Designing a minibinder for the DDT domain of human BAZ1A

Our target is the DDT domain of human bromodomain adjacent to zinc finger domain protein 1A: PEIFGDALMVLEFLNAFGELFDLQDEFPDGVTLEVLEEALVGNDSEGPLCELLFFFLTAIFQAIAE

We start from this 91-residue minibinder: SSFLFELVERLAYKVGKEMGVSEDMVNKVLDHIKKVSGENASDIQVLPVVIALGAVKFLPEFEKERENMPEGAKKMIDLGKEAMEELLANN

Here is the predicted structure of the unmutated complex.
């Protein structure tokens, strides 16, 4: 739906809680629009985007188990 | 949309295997991500869905900070709660 299409919303969320999500190692300067665009354009299946997805997929399964 | 969703699929099976999650549950989660993202979801729409669902794990931390967080973050949290409730209600 419309609200999930807001890239700014995603960036604000990730950067607001970067420490909670342990993003400093993969995104030392924060998650930027440029980082997201580069990962999507480059189709990088082993870079920072992959690490981000791995983290949140793990969290999904942990939330379900609770 | 196909690249990011395909990556999400591969990673979900990998994570599920490592965590001992059944393939049936992995498939249900993937179907739900696809449903919430929309029929013609772009890669950018799939990413926020995965993030929002995963954020549910951290709800106690978010409730402590809700009044100080950006509106976009509040929207992400609320969408994640709704999406997770729907996922659990259908299983």
């Amino acid at each position: 739906p419309e609200i999930f299409g807001d890239a700014l919303m995603v960036l604000e969320f990730l950067n607001a809680f970067g420490e909670l999500f342990d993003l400093q190692d993969e995104f030392p300067d924060g998650v930027t629009l440029e980082v997201l665009e580069e990962a999507l354009v480059g189709n990088d299946s082993e870079g920072p985007l992959c690490e981000l997805l791995f983290f949140f997929l793990t969290a999904i399964f942990q939330a379900i188990a609770e | 949309s196909s690249f990011l969703f395909e990556l999400v699929e591969r990673l979900a099976y990998k994570v599920g295997k490592e965590m001992g999650v059944s393939e049936d549950m992995v498939n249900k989660v993937l179907d739900h991500i696809k449903k919430v993202s929309g029929e013609n979801a772009s890669d950018i729409q799939v990413l926020p869905v995965v993030i929002a669902l995963g954020a549910v794990k951290f709800l106690p931390e978010f409730e402590k900070e809700r009044e100080n967080m950006p509106e976009g973050a509040k929207k992400m949290i609320d969408l994640g709660k709704e999406a997770m409730e729907e996922l659990l209600a259908n299983n």

The site is mostly helical and hydrophobic. Binder helices 1 and 2 lie along target L53, L57, F61 and I64, while helices 3 and 4 cover the region around target V10, F13 and F56. Acidic target residues, including D6, E12 and E66, lie nearby. Every structure and binding outcome here comes from computation, and none has been measured. A script chooses the binder mutations, and each variant is built on, and compared with, the best design so far, which we call the working design.

We begin with G16→F, D43→L and G54→M. G16, in helix 1, just grazes target F61. In helix 3, D43 rests on target L40, and G54 brushes target F56, A59 and I60. The combination is predicted to be severely damaging, so we keep the starting design. No reliable bound arrangement emerges. The added bulk may be hard to accommodate, but we cannot blame any one mutation.

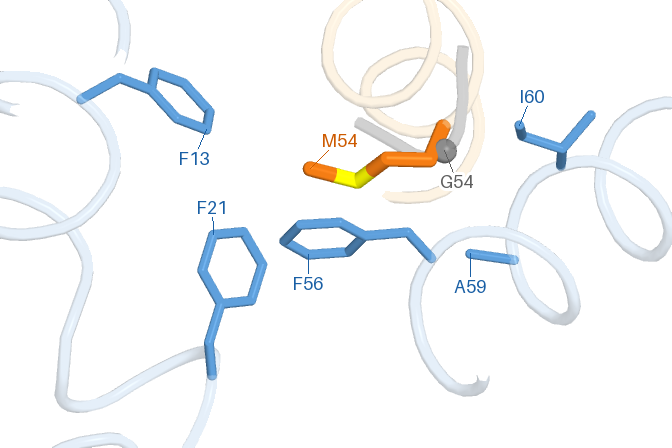
G54→M, with the old residue in gray, the new one in orange, and target F13, F21, F56, A59 and I60 in blue. Throughout, dashed lines are the polar contacts of just the one model drawn; the text follows the consensus of the predictions, so the two can differ.

Next is P48→R, at a helix 3 proline that touches target V10. This is predicted to be advantageous, and it becomes the working design. The arginine keeps that contact and forms a salt bridge with target D6. Binder Q45 also gains a hydrogen bond to D6, while binder I44 and K75 reach target V10 and M9, respectively. The charge pair may contribute, though the benefit could also come from these surrounding adjustments.

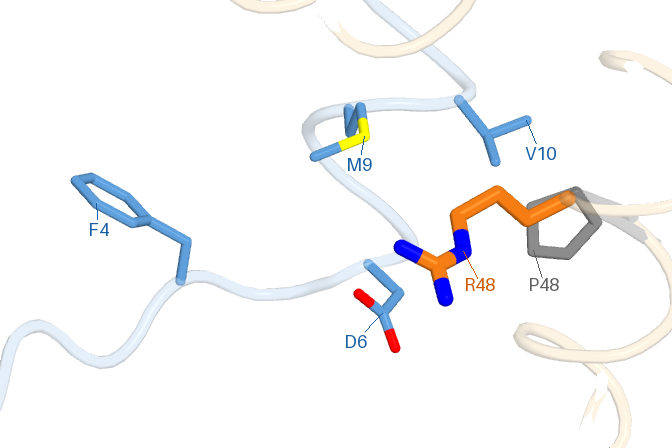
P48→R beside target F4, D6, M9 and V10.

Now take F3→E, V15→K and Q45→K. In helix 1, F3 touches target N43, and V15 sits among target F54, L57, T58 and F61. Q45 holds the hydrogen bond we just met. The variant is predicted to be tolerated, ranking about level, and such ties leave the working design unchanged. Binder E3 has no stable partner, K15 loses target L57, and K45 forms salt bridges with target E2 and D6. Gains and losses may cancel.

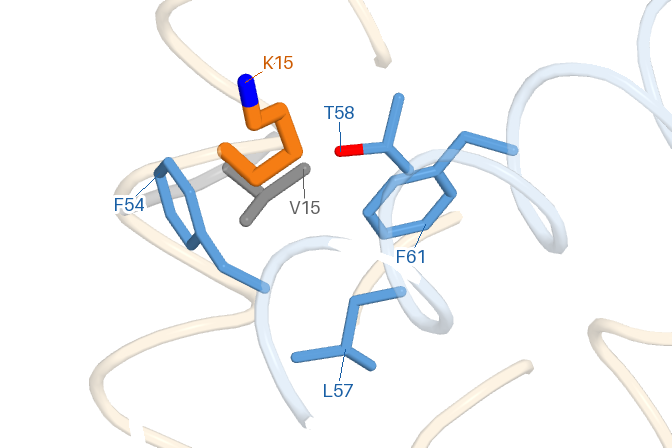
V15→K among target F54, L57, T58 and F61.

Consider V15→I, A41→S and R48→K. V15 occupies the same patch, A41 is a loop residue with no lasting target contact, and R48 meets target D6 and V10. These mutations are predicted to be tolerated, without a gain. Isoleucine keeps the valine's partners, serine stays off the interface, and lysine preserves the salt bridge. Probably too little chemistry changes to matter.

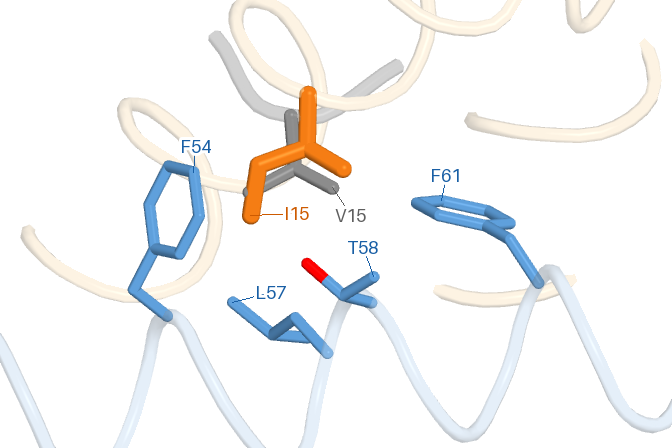
V15→I with target F54, L57, T58 and F61.

V26→T puts a hydroxyl on a helix 2 side chain that leans against target F61. The prediction is that it is tolerated, with no real change. Threonine still touches the ring, presumably because its branched shape is so close to valine's.

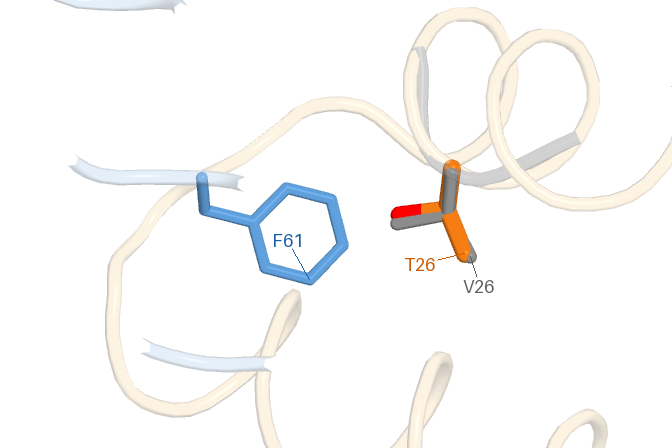
V26→T next to target F61.

The next variant combines F3→E, R48→S and V50→L. F3 touches target N43, R48 pairs with target D6, and V50, in helix 3, contacts target L57. It is predicted to be tolerated, about even overall. Binder E3 disengages, and S48 trades the salt bridge for contact with target F4 and a hydrogen bond to the backbone of target G5. The leucine spreads across target L53, F56, L57 and I60, which may offset the losses.

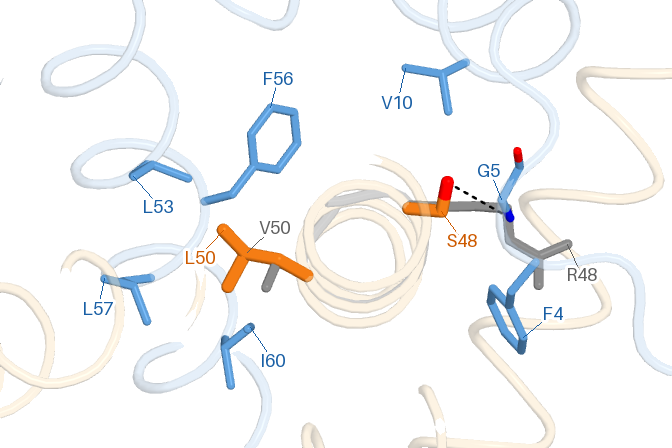
V50→L and R48→S with target F4, G5, V10, L53, F56, L57 and I60.

What about A12→V, I51→K and A73→M? A12, in helix 1, touches target L57. I51, in helix 3, lies against target F13, L14 and F56, and A73, in helix 4, also meets F13. This set is predicted to be strongly damaging and is dropped. The valine adds target F61, the lysine adds target V10, and the methionine adds target E12, A16 and F17. So more contact need not mean a better design. Placing lysine's charge among hydrophobic side chains is a likely cost, although crowding at either former alanine could also matter.

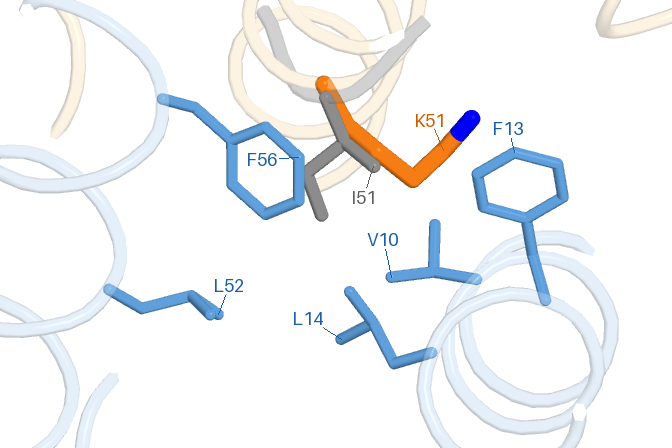
I51→K among target V10, F13, L14, L52 and F56.

We turn to G16→A, L47→V and R48→A. G16 grazes target F61, L47 in helix 3 rests on target L49, and R48 engages target D6 and V10. Together they are predicted to be tolerated. All three new side chains make only glancing contacts, and the salt bridge disappears. New contacts elsewhere, such as binder V8 with target L57, may compensate, or the bridge may simply be worth little.

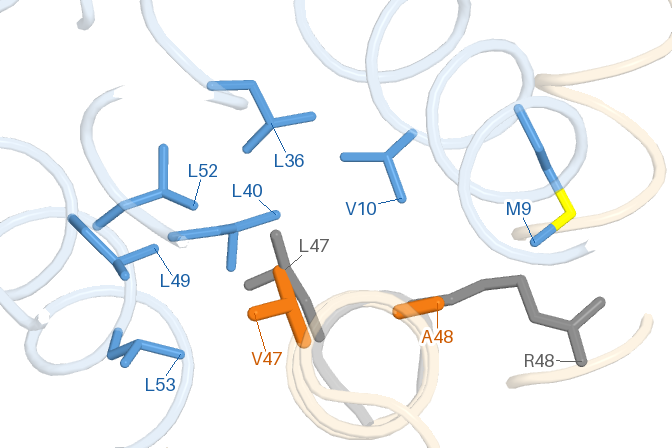
L47→V and R48→A near target M9, V10, L40, L49 and L53.

V8→F enlarges a helix 1 residue that touches target L53. This is predicted to be tolerated, with no advantage. The ring settles on target L57 instead, binder V50 loses its contact there, and binder R48 loses its salt bridge. The extra bulk seems to redistribute the packing without improving it.

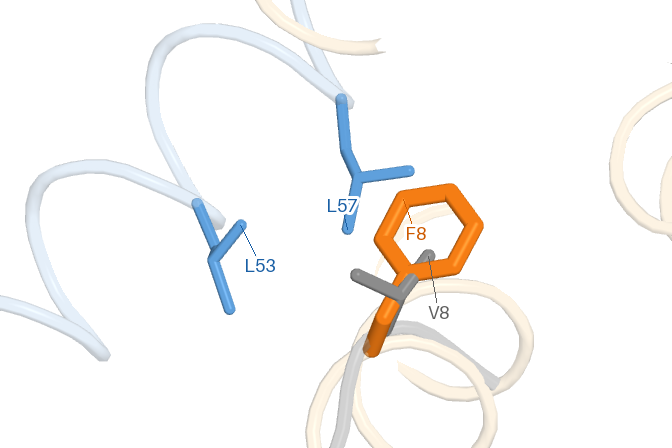
V8→F beside target L53 and L57.

With V15→Y, an aromatic ring replaces the valine lying among target F54, L57, T58 and F61. The mutation is predicted to be tolerated, another tie. Of those target residues, tyrosine keeps only F54 and L57. Its broad face may make up for the narrower set of partners.

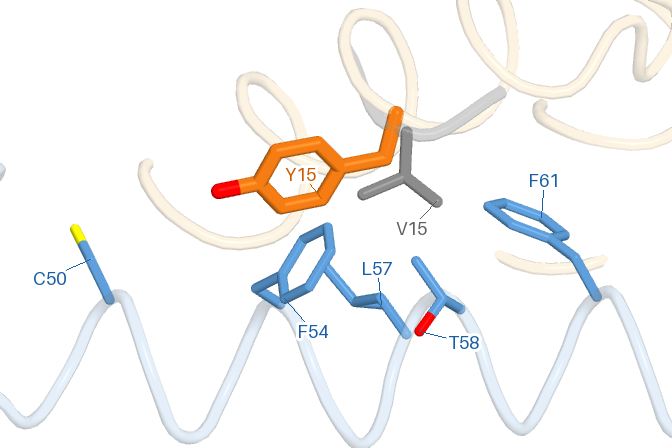
V15→Y with target C50, F54, L57, T58 and F61.

Now we have V21→K, R48→P and F62→L. V21, in a loop, touches target F61, and R48 pairs with target D6. F62, in helix 3, meets target F13, F17, L20 and F21. The variant is predicted to be tolerated. Lysine still reaches target F61, proline keeps only target V10, and leucine gives up target F21. Notice that this undoes our earlier improvement at no evident cost. The companion mutations may compensate, but the contacts do not show how.

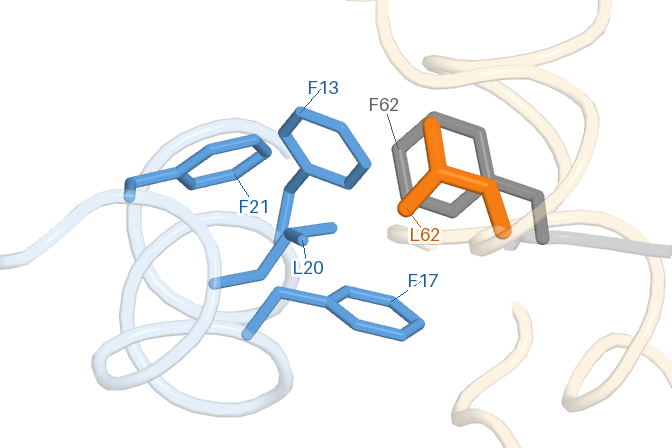
F62→L against target F13, F17, L20 and F21.

F62→L appears again, this time with H32→I in helix 2 and A41→S. Of the old residues, only F62 steadily touches the target, at that largely aromatic cluster. The set is predicted to be tolerated, neither better nor worse. Binder positions 32 and 41 stay out of contact, and leucine holds target F13, F17 and L20, which apparently suffices. Binder K57 gains a salt bridge to target E66 as binder R48 loses its own.

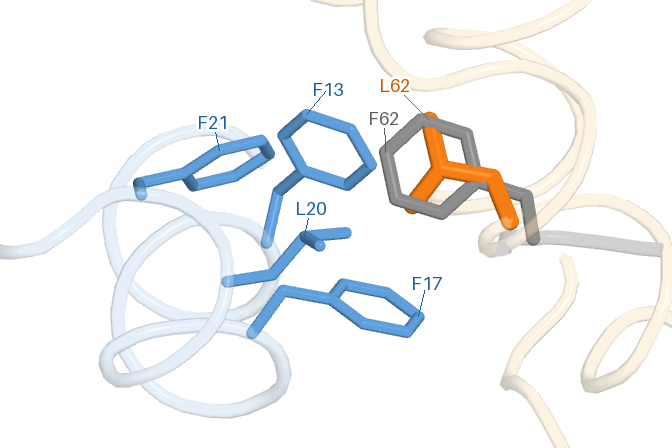
F62→L and the surrounding target F13, F17, L20 and F21.

V15→E brings a negative charge to the valine's place among target F54, L57, T58 and F61. It is predicted to be tolerated, with little net effect. Glutamate loses target L57 but keeps the other partners and hydrogen bonds to target T58. That hydroxyl may help a polar group sit in an otherwise oily patch.

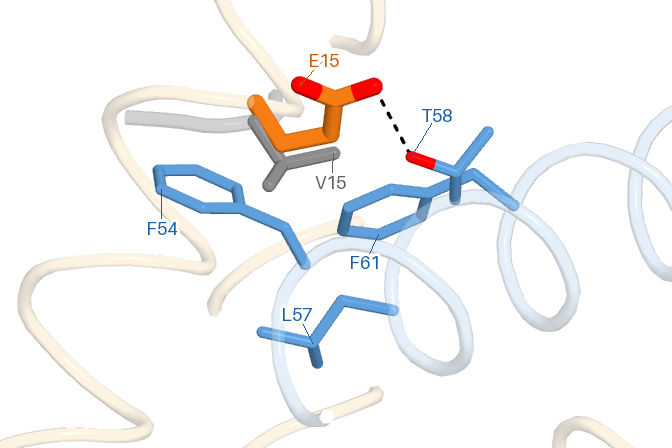
V15→E among target F54, L57, T58 and F61.

I44→L shifts the branch point of a helix 3 side chain that touches target D6, A7, V10 and L36. The swap is predicted to be tolerated. On the target, leucine keeps D6 and A7 and exchanges V10 and L36 for L40, probably a fairly even trade of hydrophobic surface.

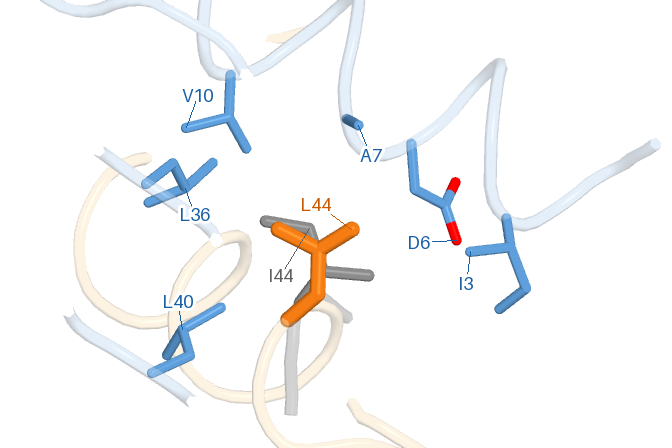
I44→L with target I3, D6, A7, V10, L36 and L40.

Next come V15→S, M25→V and G54→M. V15 covers the patch around target T58, M25 in helix 2 touches target I64, and G54 lightly brushes target F56, A59 and I60. This variant is predicted to be tolerated, without improvement. Serine hydrogen bonds to target T58, the new valine loses steady contact, and methionine reaches target F13, F21, F56 and A59. So methionine can fit at position 54, suggesting that our first variant suffered from G16→F, D43→L or the combination.

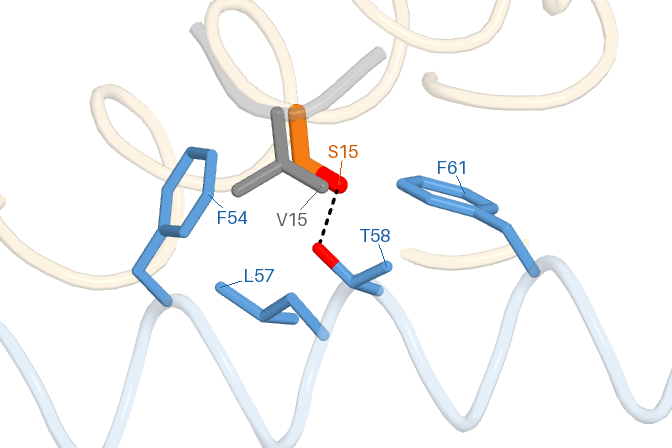
V15→S beside target F54, L57, T58 and F61.

Take E9→K, V26→T and R48→K together. E9, in helix 1, has no consistent target partner, V26 touches target F61, and R48 meets target D6 and V10. The trio is predicted to be slightly advantageous, and all three mutations enter the working design. Binder K9 stays off the interface, T26 and K48 keep their predecessors' contacts, and Q45 loses its hydrogen bond. These contacts do not explain the gain. Only E9→K is new to us, but it is not tested alone.

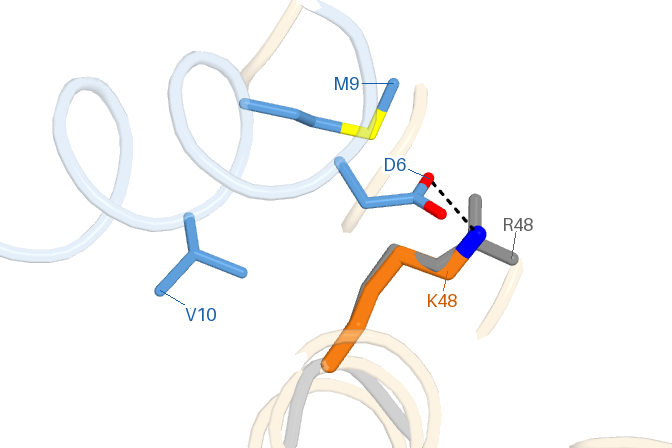
R48→K near target D6, M9 and V10.

On that background we try V15→I, F62→L and I77→V. V15 contacts target F54, L57, T58 and F61, F62 sits on the cluster around target F17, and I77, in helix 4, touches target F13. These are predicted to be advantageous by a small margin, and all are carried forward. The new residues keep the old partners, except that leucine lets go of target F21. Binder L4 gains target L53, and binder V8 and L11 gain target L57, while binder A12 loses it. Subtle repacking may be responsible, though V15→I and F62→L each appeared in earlier ties, and no single mutation earns the credit.

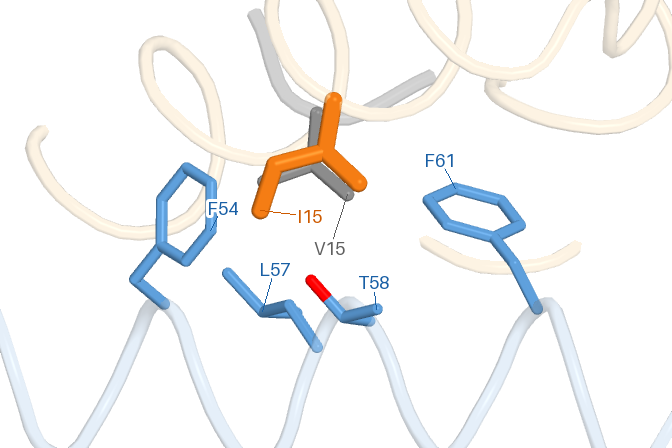
V15→I against target F54, L57, T58 and F61.

Now consider L11→Y, V21→Y and K57→Q. L11, in helix 1, touches target C50, L53 and L57, and V21 touches target F61. K57, in helix 3, rests on target A59, hydrogen bonds to target Q62 and pairs with target E66. The variant is predicted to be tolerated but no better, so it is set aside. The tyrosines hydrogen bond to the target backbone, Y11 at S45 and Y21 at F61 and A65. Glutamine bonds to target E66 and the backbone of target A63. These bonds may only repay the cost of displaced water and lost contacts.

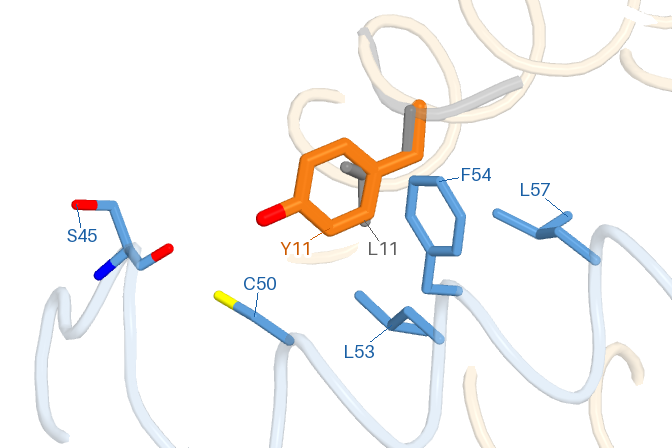
L11→Y with target S45, C50, L53, F54 and L57.

K48→R restores arginine where lysine touches target V10 and forms a salt bridge with target D6. This is predicted to be tolerated, essentially a tie, and lysine stays. Arginine makes the same contacts, and binder S42 picks up target I3. The two positive side chains appear interchangeable here.

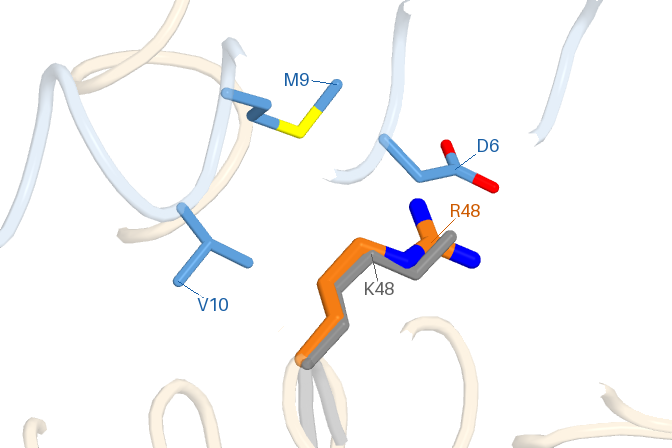
K48→R beside target D6, M9 and V10.

The best design overall therefore carries E9→K, V15→I, V26→T, P48→K, F62→L and I77→V. It is predicted to be far better than the start, and its interface is modelled with confidence.

Here is its sequence: SSFLFELVKRLAYKIGKEMGVSEDMTNKVLDHIKKVSGENASDIQVLKVVIALGAVKFLPELEKERENMPEGAKKMVDLGKEAMEELLANN

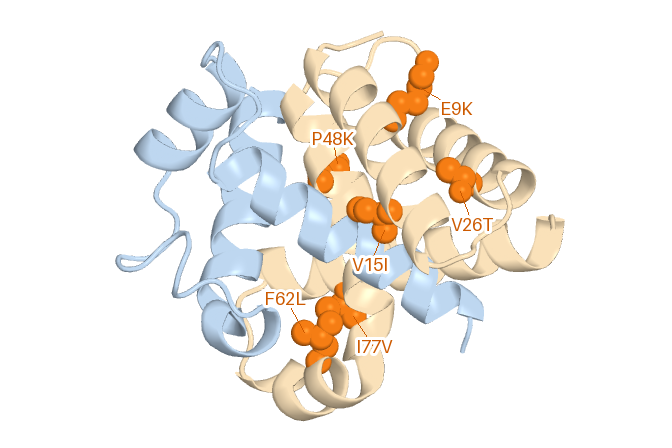
The final complex, with the target in pale blue, the binder in pale orange, and side chains that differ from the start as orange spheres.

So what does this target want? The predictions favor a broad hydrophobic face. Binder L4, L7, V8, L11 and I15 supply aliphatic side chains to the target surface around L53, F54, L57 and F61. Binder I44 covers target A7 and V10, while binder I51, F58, L62, A73, M76 and V77 cover the region of target F13, F17 and L20. Binder M84, L87 and L88 gather at target I64. Several of these positions are never varied, so their roles rest on modelled contacts alone.

Near the target's acidic residues, the predictions favor lysine or arginine at binder position 48, facing target D6. P48→R is the only mutation predicted to help on its own, although several variants lose that salt bridge without penalty. Binder position 57 can reach target E66 with lysine or glutamine. Position 15 of the binder is permissive: valine and isoleucine touch the whole patch, but aromatic and polar residues are accepted. At binder position 62, leucine is enough.

What the predictions disfavor comes from combined mutations, so these remain suspects: a charge at binder position 51, larger residues at 12 and 73, a bulky ring at 16, and leucine in place of the aspartate at 43. Overall, they favor keeping the hydrophobic center uncharged and refining it with small changes of shape, since extra bulk or extra hydrogen bonds bring no dependable gain.